# A helical minibinder against a staphylococcal arginine repressor

The starting design is an 88-residue minibinder that rests mainly its second and third helices against the arginine repressor of Staphylococcus felis.

Target sequence: MLFMNKEERRILIKMIVQENHITSKRDILSIIRDKFNEYMSLSTITNDLKALHITKVPLDSSTYVFQVPENTPTTDHSAIINTLYQYDIQKIVISNHCLMIHTSPGFAQKLNYHIDALELPEILGSVSGNDFTLLMTSSNQCAQQLRLKLFGPHHNL

Starting design: SEAERTVAALARRLADAGALIRRDRIPDEDGRFILFSVLTVIHEARQENPGDPDILAQLDELDDTAARLYRQNVRNGRARRRRARRRR

This is the structural model for those sequences.
Amino acid sequence: MLFMNKEERRILIKMIVQENHITSKRDILSIIRDKFNEYMSLSTITNDLKALHITKVPLDSSTYVFQVPENTPTTDHSAIINTLYQYDIQKIVISNHCLMIHTSPGFAQKLNYHIDALELPEILGSVSGNDFTLLMTSSNQCAQQLRLKLFGPHHNL
Amino acid sequence: SEAERTVAALARRLADAGALIRRDRIPDEDGRFILFSVLTVIHEARQENPGDPDILAQLDELDDTAARLYRQNVRNGRARRRRARRRR
């Protein structure tokens, strides 16, 4: 049986809650089973909902739905970058004070969004096209530090 | 448009992954990572294009394709592990 890791599972649960009217934990479990052929316990879902700060709120006078909080501090953009976008980063180049990231076509702006959400002080500005994101820093040392913060020392590019 | 480029990129990614998965030519862990990445980008594209019914319909079709391939990838992995256990 495939079991997605904790980061992937929590991203999936968040997406399910955002895309559907979810009134019970069993609804989440059924969607994961039916759509993805993955099986997990209600206790795991409970812990994930707590970690995501997802709570029930009123939809109408008799119905409560799970809701993801706006601007949640639990969004782990670094984990998203390294877990979900890793196959779409094709090359990372440092030139002087710039960190240049080449991606699969169509993914550069999505990657840039998650990087910007980290609000890293090393980034003075960014621009992306369809397959390229450029991050400007103040020095070569800052660009090296930024690469390490975003991708770690063992990135296979 | 940017939305149309994203849809085209997702379709190409799914076609490439699908060829590998249907032939059982990819470790199921790698297939999982690829398909989960696609599902995430689809979700984000929906959030960015809430008033575009043509784009949303295309994203729904890609979502269905990704889910079908994900389930096939799960089945491939289970079958592979079952065969390995019988040889022991």

Binder helix 2 runs across target Glu8, Ile11, Met15 and Glu19, and also reaches target Tyr87, Asp88, Phe107 and Lys110. Helix 3 lies beside the target's N-terminus and its stretch from Lys35 to Glu38, while helix 1 contributes a salt bridge from Arg13 to target Asp88. All structures and binding changes described here are computed predictions, not experimental observations.

## Helix 2 and the target's Tyr87–Asp88 loop

Step 1, p.Ser37His, is predicted to be very harmful. In the starting design, Ser37 on binder helix 2 forms a hydrogen bond with target Asp88. With histidine there, the binder cannot be placed reliably, so there are no new contacts to inspect. One plausible reading is that the ring needs more room than this site offers. Serine stays.

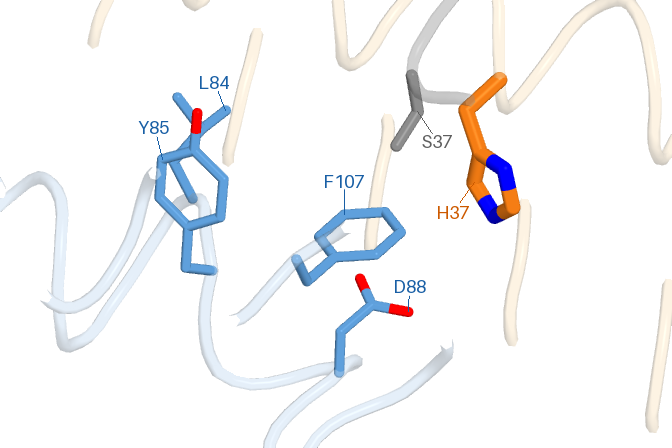
The site of p.Ser37His, with the old side chain in gray, the new one in orange, and target Leu84, Tyr85, Asp88 and Phe107 in blue. Each close-up shows one of several predicted models, with close polar atoms joined by dashes; the discussion ignores those that don't recur across predictions.

Step 2, p.Thr40Ile + p.Val74Ala, outperforms the starting design in silico. On binder helix 2, Thr40 only grazes target Ile11 and Met15, whereas isoleucine nestles against both and against target Leu84. Exchanging a hydroxyl for more hydrocarbon probably suits this nonpolar patch. On helix 3, Ala74 gives up valine's contacts with target Leu2 and Asn37, while binder Asp28 and Tyr70 now meet target Phe3. Neither mutation can take sole credit, and both are carried forward.

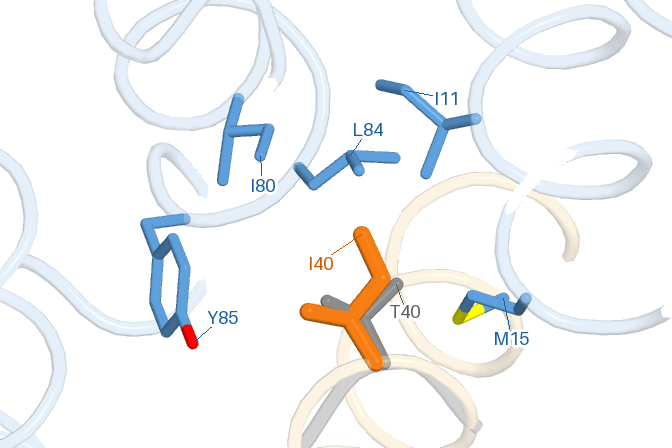
The mutation p.Thr40Ile among target Ile11, Met15, Ile80, Leu84 and Tyr85.

With p.Val41Met + p.Arg46Glu in step 3, predicted affinity decreases sharply. On binder helix 2, Val41 sits against target Tyr85, Phe107 and Lys110, and Arg46 forms a salt bridge with target Glu19. The variant has no dependable pose. Methionine may crowd its neighbours, and the reversed charge may repel that target glutamate, but these explanations cannot be separated. The pair is dropped.

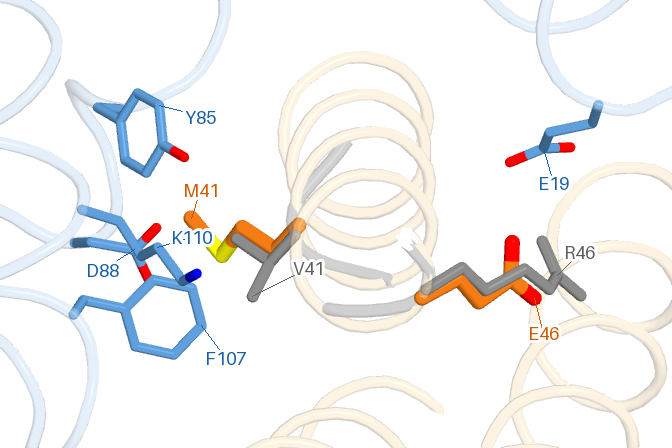
The p.Val41Met + p.Arg46Glu variant laid onto the earlier pose, beside target Glu19, Tyr85, Phe107 and Lys110.

Step 4 brings p.Arg12Leu + p.Phe33Ala, and predicted affinity increases. Position 12, on binder helix 1, makes no lasting target contact in either form. Binder Phe33, on helix 2, touches target Glu8, Thr83 and Tyr87; alanine retains only Tyr87, while binder Phe36 gains target Met4. Removing a bulky ring may let the helix settle differently, though the contacts do not clearly explain the gain. Both mutations join the best design so far.

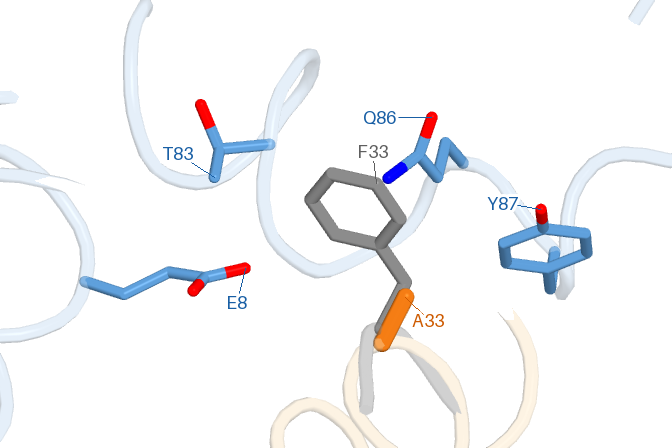
The mutation p.Phe33Ala with target Glu8, Thr83, Gln86 and Tyr87.

In step 5, p.Arg13Phe + p.Ile34Val underperforms by a wide margin in silico. Binder Arg13 pairs with target Asp88, hydrogen-bonds to the backbone of target Tyr87 and leans on target Phe107. Phenylalanine holds none of these contacts, and the shorter Val34 on helix 2 loses isoleucine's contact with target Tyr87. The binder shifts, and its Asp30 and Ala33 also leave that tyrosine. This suggests that the arginine helps anchor the pose, although the valine may share the blame. Neither is kept.

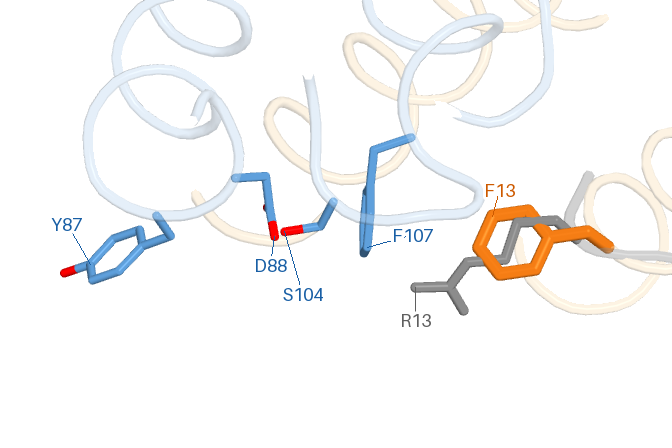
The mutation p.Arg13Phe near target Tyr87, Asp88, Ser104 and Phe107.

## Helix 3 beside target Lys35

Step 6, p.Asp63Glu + p.Arg71Gln, is predicted to be harmless but no real gain. Both positions lie on binder helix 3. Glu63 preserves aspartate's salt bridge to target Lys35, along with its closeness to the like-charged target Glu19. Gln71 no longer rests against target Lys35, yet still hydrogen-bonds to its backbone and touches target Phe36 and Asn37. Binder Ala33 loses target Tyr87. A neutral donor appears able to stand in for arginine here, but the pair is not adopted.

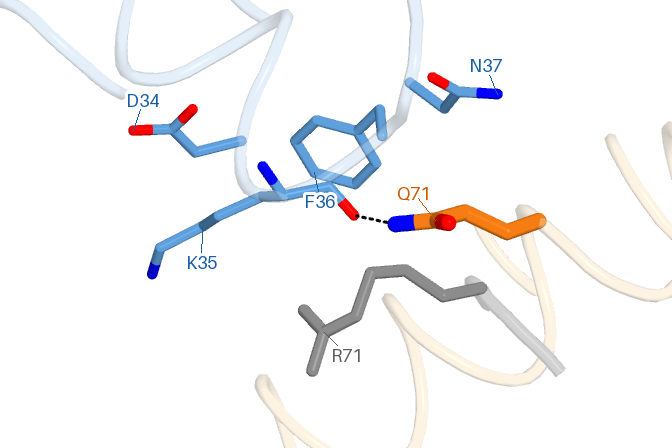
The mutation p.Arg71Gln beside target Asp34, Lys35, Phe36 and Asn37.

Step 7 introduces p.Asp28Ile + p.Arg71Tyr, and predicted affinity decreases. Ile28, early in binder helix 2, touches target Leu2 just as aspartate does. Binder Tyr71 retains target Asn37 but loses target Lys35 and Phe36, including the backbone hydrogen bond, perhaps because a rigid ring cannot aim its hydroxyl there. Elsewhere, binder Arg13 gains packing against target Tyr87, and binder Ser37 loses its bond to target Asp88. The pair is discarded.

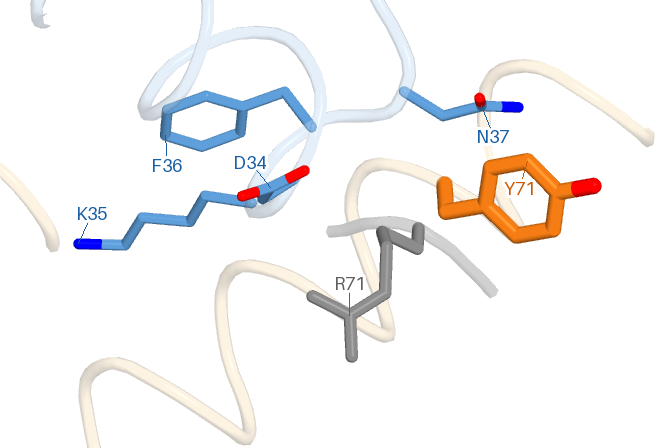
The mutation p.Arg71Tyr with the target stretch from Asp34 to Asn37.

Step 8, p.Asp28Thr + p.Arg71Ala, is predicted to be harmful. Binder Thr28 lets go of target Leu2, and binder Ala71 merely brushes target Asn37, with no side-chain donor for the backbone of target Lys35. Binder Ser37 and Ile40 gain target Leu84 and Ile80 respectively, while binder Phe36 loses target Met4. Comparison with glutamine and tyrosine points to the missing hydrogen bond, though each variant carries a second mutation. The binder keeps Asp28 and Arg71.

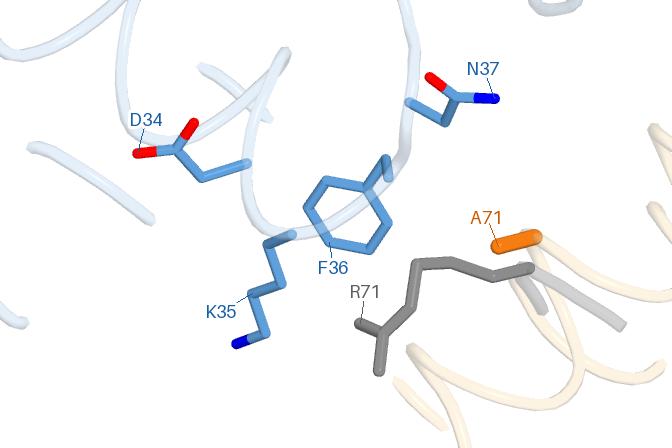
The mutation p.Arg71Ala facing target Asp34, Lys35, Phe36 and Asn37.

## The target's N-terminal region and neighbouring loops

In step 9, p.Arg13Met + p.Tyr70Arg underperforms the best design so far in silico. Binder Met13 touches target Gln86 and Leu157 and makes a backbone hydrogen bond to target Tyr87, but cannot form the salt bridge to target Asp88. On helix 3, Tyr70 lies against target Met4, Phe36 and Glu38 and hydrogen-bonds to that glutamate; arginine keeps only target Phe36. The pose shifts, with binder Arg5 taking over target Asp88 as binder Asp30 and Ala33 leave target Tyr87. Either mutation could be responsible, and both are dropped.

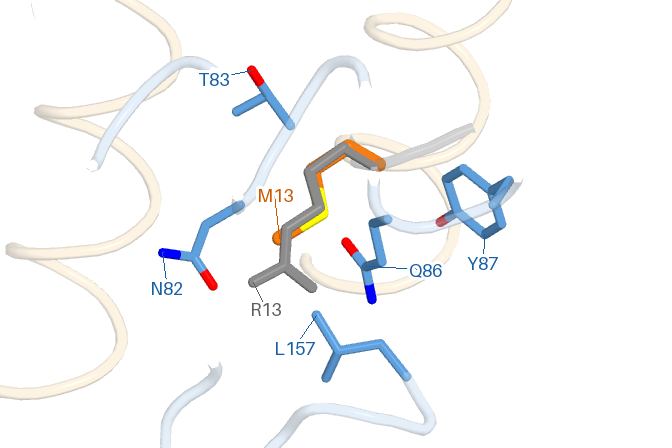
The site of p.Arg13Met, with the old binder laid onto the new pose, near target Gln86, Tyr87 and Leu157.

Step 10, p.Asn73Leu, is predicted to be helpful. Asn73 on binder helix 3 has no stable partner on the target, whereas leucine lies against target Phe3. Binder Tyr70 also gains a hydrogen bond to the backbone of target Met4. A nonpolar side chain beside the aromatic ring plausibly steadies this loop. The gain comes even though binder Val41 loses target Phe107 and binder Ser37 loses its bond to target Asp88, so that bond seems dispensable. Leu73 is carried forward.

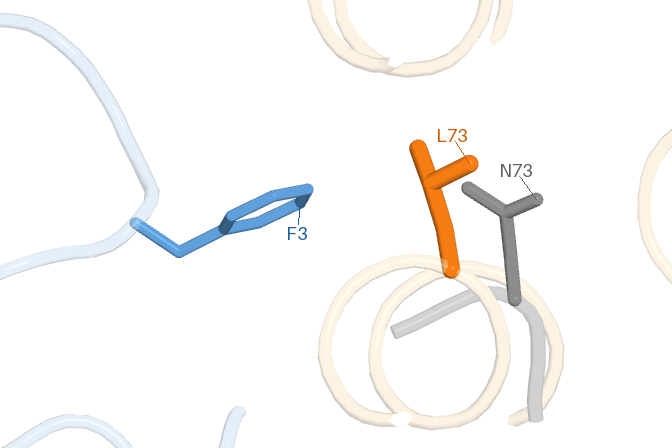
The mutation p.Asn73Leu next to target Phe3.

With p.Ile40Val in step 11, predicted affinity is essentially unchanged. Binder Ile40 touches target Ile11, Met15 and Leu84; valine keeps Met15 and trades the others for target Asp76 and Ala79. The patch seems to accept either branched hydrocarbon. Isoleucine remains in the best design so far.

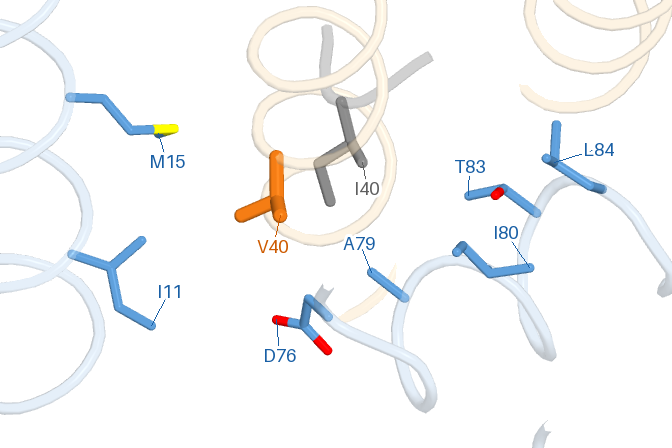
The mutation p.Ile40Val among target Ile11, Met15, Asp76, Ala79 and Leu84.

Step 12, p.Tyr70Arg + p.Arg71Trp, is predicted to be severely harmful. Binder Arg70 holds only target Phe36, forfeiting tyrosine's contacts with target Phe3, Met4 and Glu38, hydrogen bonds included. Binder Trp71 bonds to the backbone of target Asp34 instead of Lys35 and loses target Phe36. Contacts along helix 2 rearrange too, with binder Asp28 leaving target Phe3 and binder Ile40 leaving target Ile11. Replacing these neighbours together probably disturbs how helix 3 sits, and neither mutation is retained.

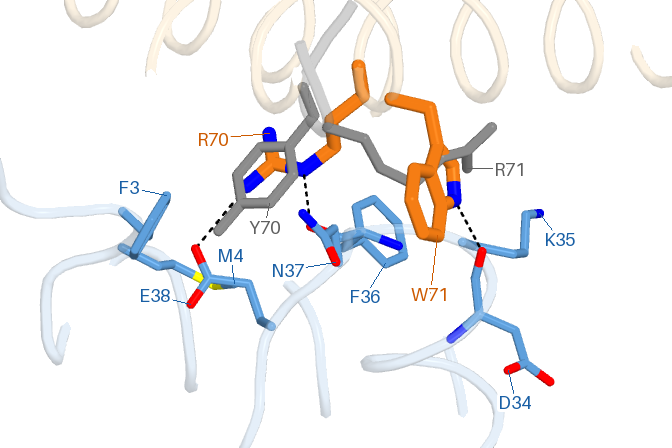
The pair p.Tyr70Arg + p.Arg71Trp with target Phe3, Met4 and the stretch from Asp34 to Glu38.

Step 13, p.Ile34Tyr, performs about as well in silico as the best design so far. Ile34 on binder helix 2 rests on target Tyr87, which the new tyrosine only skims. Weakening this contact apparently costs little, which hints that the replacement of binder Arg13 matters more in step 5. Isoleucine stays.

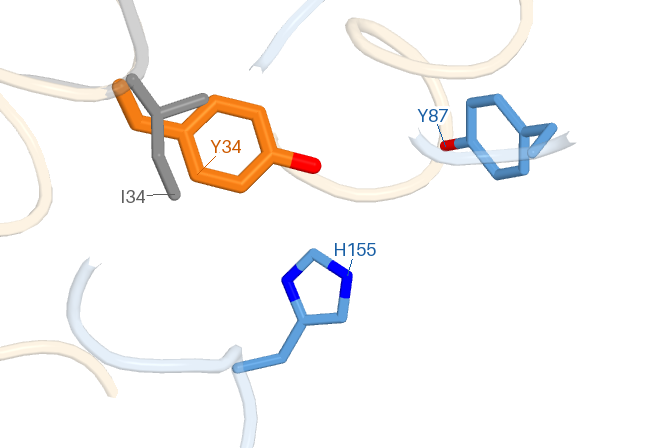
The site of p.Ile34Tyr, with the old binder laid onto the new pose, beside target Tyr87 and His155.

In step 14, p.Tyr70His makes predicted affinity decrease steeply. Histidine still touches target Phe3 and Phe36, but loses tyrosine's packing and hydrogen bonds with target Met4 and Glu38. Helix 2 adjusts as well: binder Asp28 leaves target Phe3, and binder Phe36 exchanges target Met4 for Ile11. This lone mutation isolates position 70. Together with the arginine variants, it suggests that the site needs both a broad ring and a hydroxyl at its far end. Tyrosine is kept.

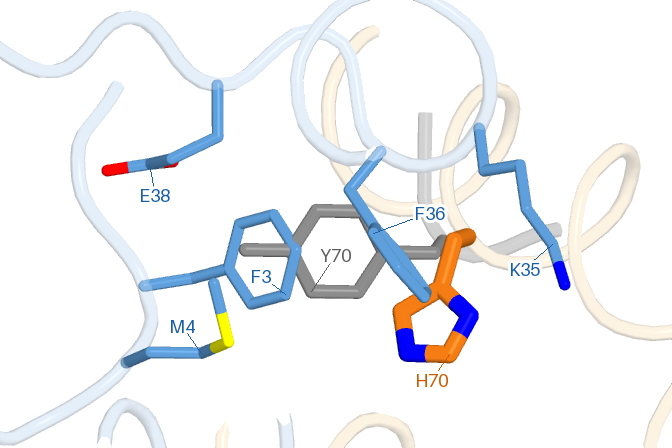
The mutation p.Tyr70His among target Phe3, Met4, Lys35, Phe36 and Glu38.

## The binder's contact face across its three helices

Step 15, p.Ile40Val + p.Glu44Asp, is predicted to be roughly neutral. On binder helix 2, Val40 keeps target Met15 and meets target Asp76 in place of Ile11 and Leu84. Binder Glu44 hydrogen-bonds to target His114, whereas the shorter aspartate makes only glancing contact with target Thr74 and Asp76. That bond appears to add little, perhaps because water can satisfy the same groups. The pair is not carried forward.

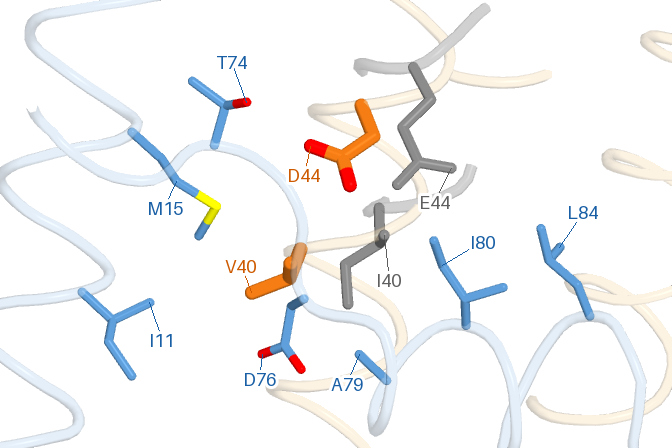
The pair p.Ile40Val + p.Glu44Asp near target Ile11, Met15, Thr74, Asp76 and Leu84.

In step 16, p.Ala9Met leaves predicted affinity about where it is. Ala9 on binder helix 1 already touches target Phe107, and methionine does the same without finding another partner. The extra nonpolar length seems to be tolerated but unused, and alanine remains.

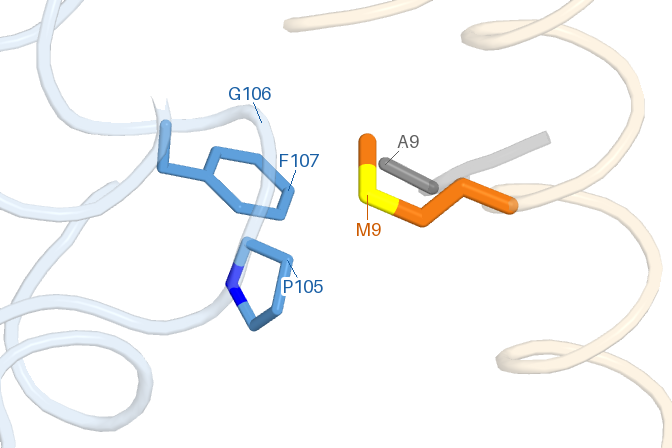
The mutation p.Ala9Met beside target Pro105, Gly106 and Phe107.

Step 17, p.Arg32Lys + p.Ala74Ile, is predicted to be harmless, with no clear benefit. On binder helix 2, lysine reproduces arginine's contacts, including the salt bridge to target Glu8 and the hydrogen bond to the backbone of target Phe3. On helix 3, Ile74 adds target Asn37 and Glu38 to alanine's contact with target Phe3. However, binder Tyr70 loses target Met4, and binder Glu29 approaches the like-charged target Glu8. Gains and losses may cancel, and neither mutation is adopted.

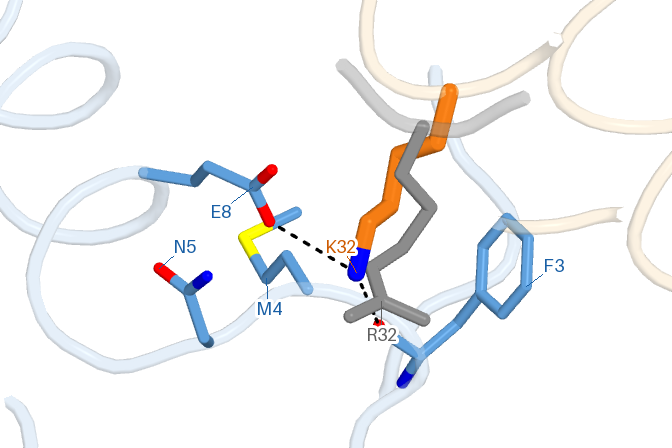
The mutation p.Arg32Lys with target Phe3, Met4, Asn5 and Glu8.

Step 18, p.Ala67Asp, greatly underperforms in silico. Both side chains, on binder helix 3, lie against target Lys35, but aspartate forms no salt bridge despite the opposite charge. Helix 2 contacts also rearrange, as binder Asp28, Arg32 and Ile40 lose packing against target Phe3, Glu8 and Ile11 respectively, while others form. A likely cost is that the carboxylate sheds water in a tight space without gaining a polar partner. Alanine stays.

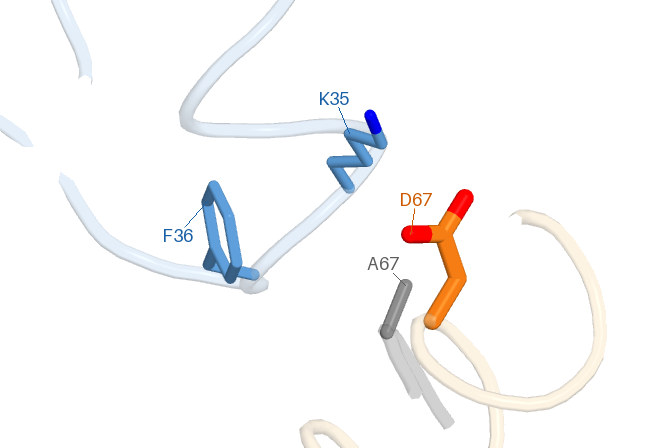
The mutation p.Ala67Asp next to target Lys35 and Phe36.

## The whole interface

The best design overall comes from step 10 and carries p.Arg12Leu + p.Phe33Ala + p.Thr40Ile + p.Asn73Leu + p.Val74Ala. It far outperforms the starting design in silico, and its interface is modelled with confidence.

Final design: SEAERTVAALALRLADAGALIRRDRIPDEDGRAILFSVLIVIHEARQENPGDPDILAQLDELDDTAARLYRQLARNGRARRRRARRRR

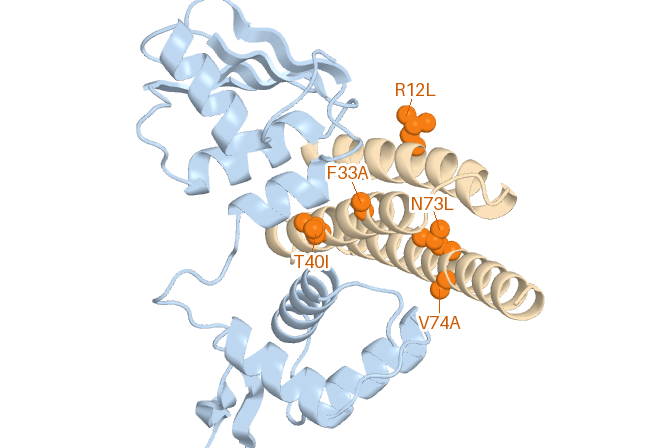
The whole final complex, with the target in pale blue, the binder in pale orange and the side chains that differ from the start as orange spheres.

On binder helix 3, the predictions favor tyrosine at position 70, spanning target Phe3, Met4, Phe36 and Glu38, with leucine at 73 against target Phe3 and a small, uncharged alanine at 67. Single mutations support each of these. Paired mutations suggest that position 71 needs a flexible donor, such as arginine or glutamine, for the backbone of target Lys35.

On binder helices 1 and 2, the predictions favor a small residue at 37 and, more tentatively, arginine at 13 for target Asp88 and isoleucine or valine at 40 against target Met15. Valine at 41 and arginine at 46 are best preserved, as are leucine at 12 and alanine at 33, although each pair is only judged together. Either arginine or lysine at 32 can meet target Glu8, and binder positions 9, 34, 44 and 74 allow some variation.

The changes to avoid, as modelled, are histidine at binder position 37, aspartate at 67, histidine or arginine in place of binder Tyr70, and combinations that remove the positive charges at 13 or 46 or the hydrogen bond from 71 to the backbone of target Lys35.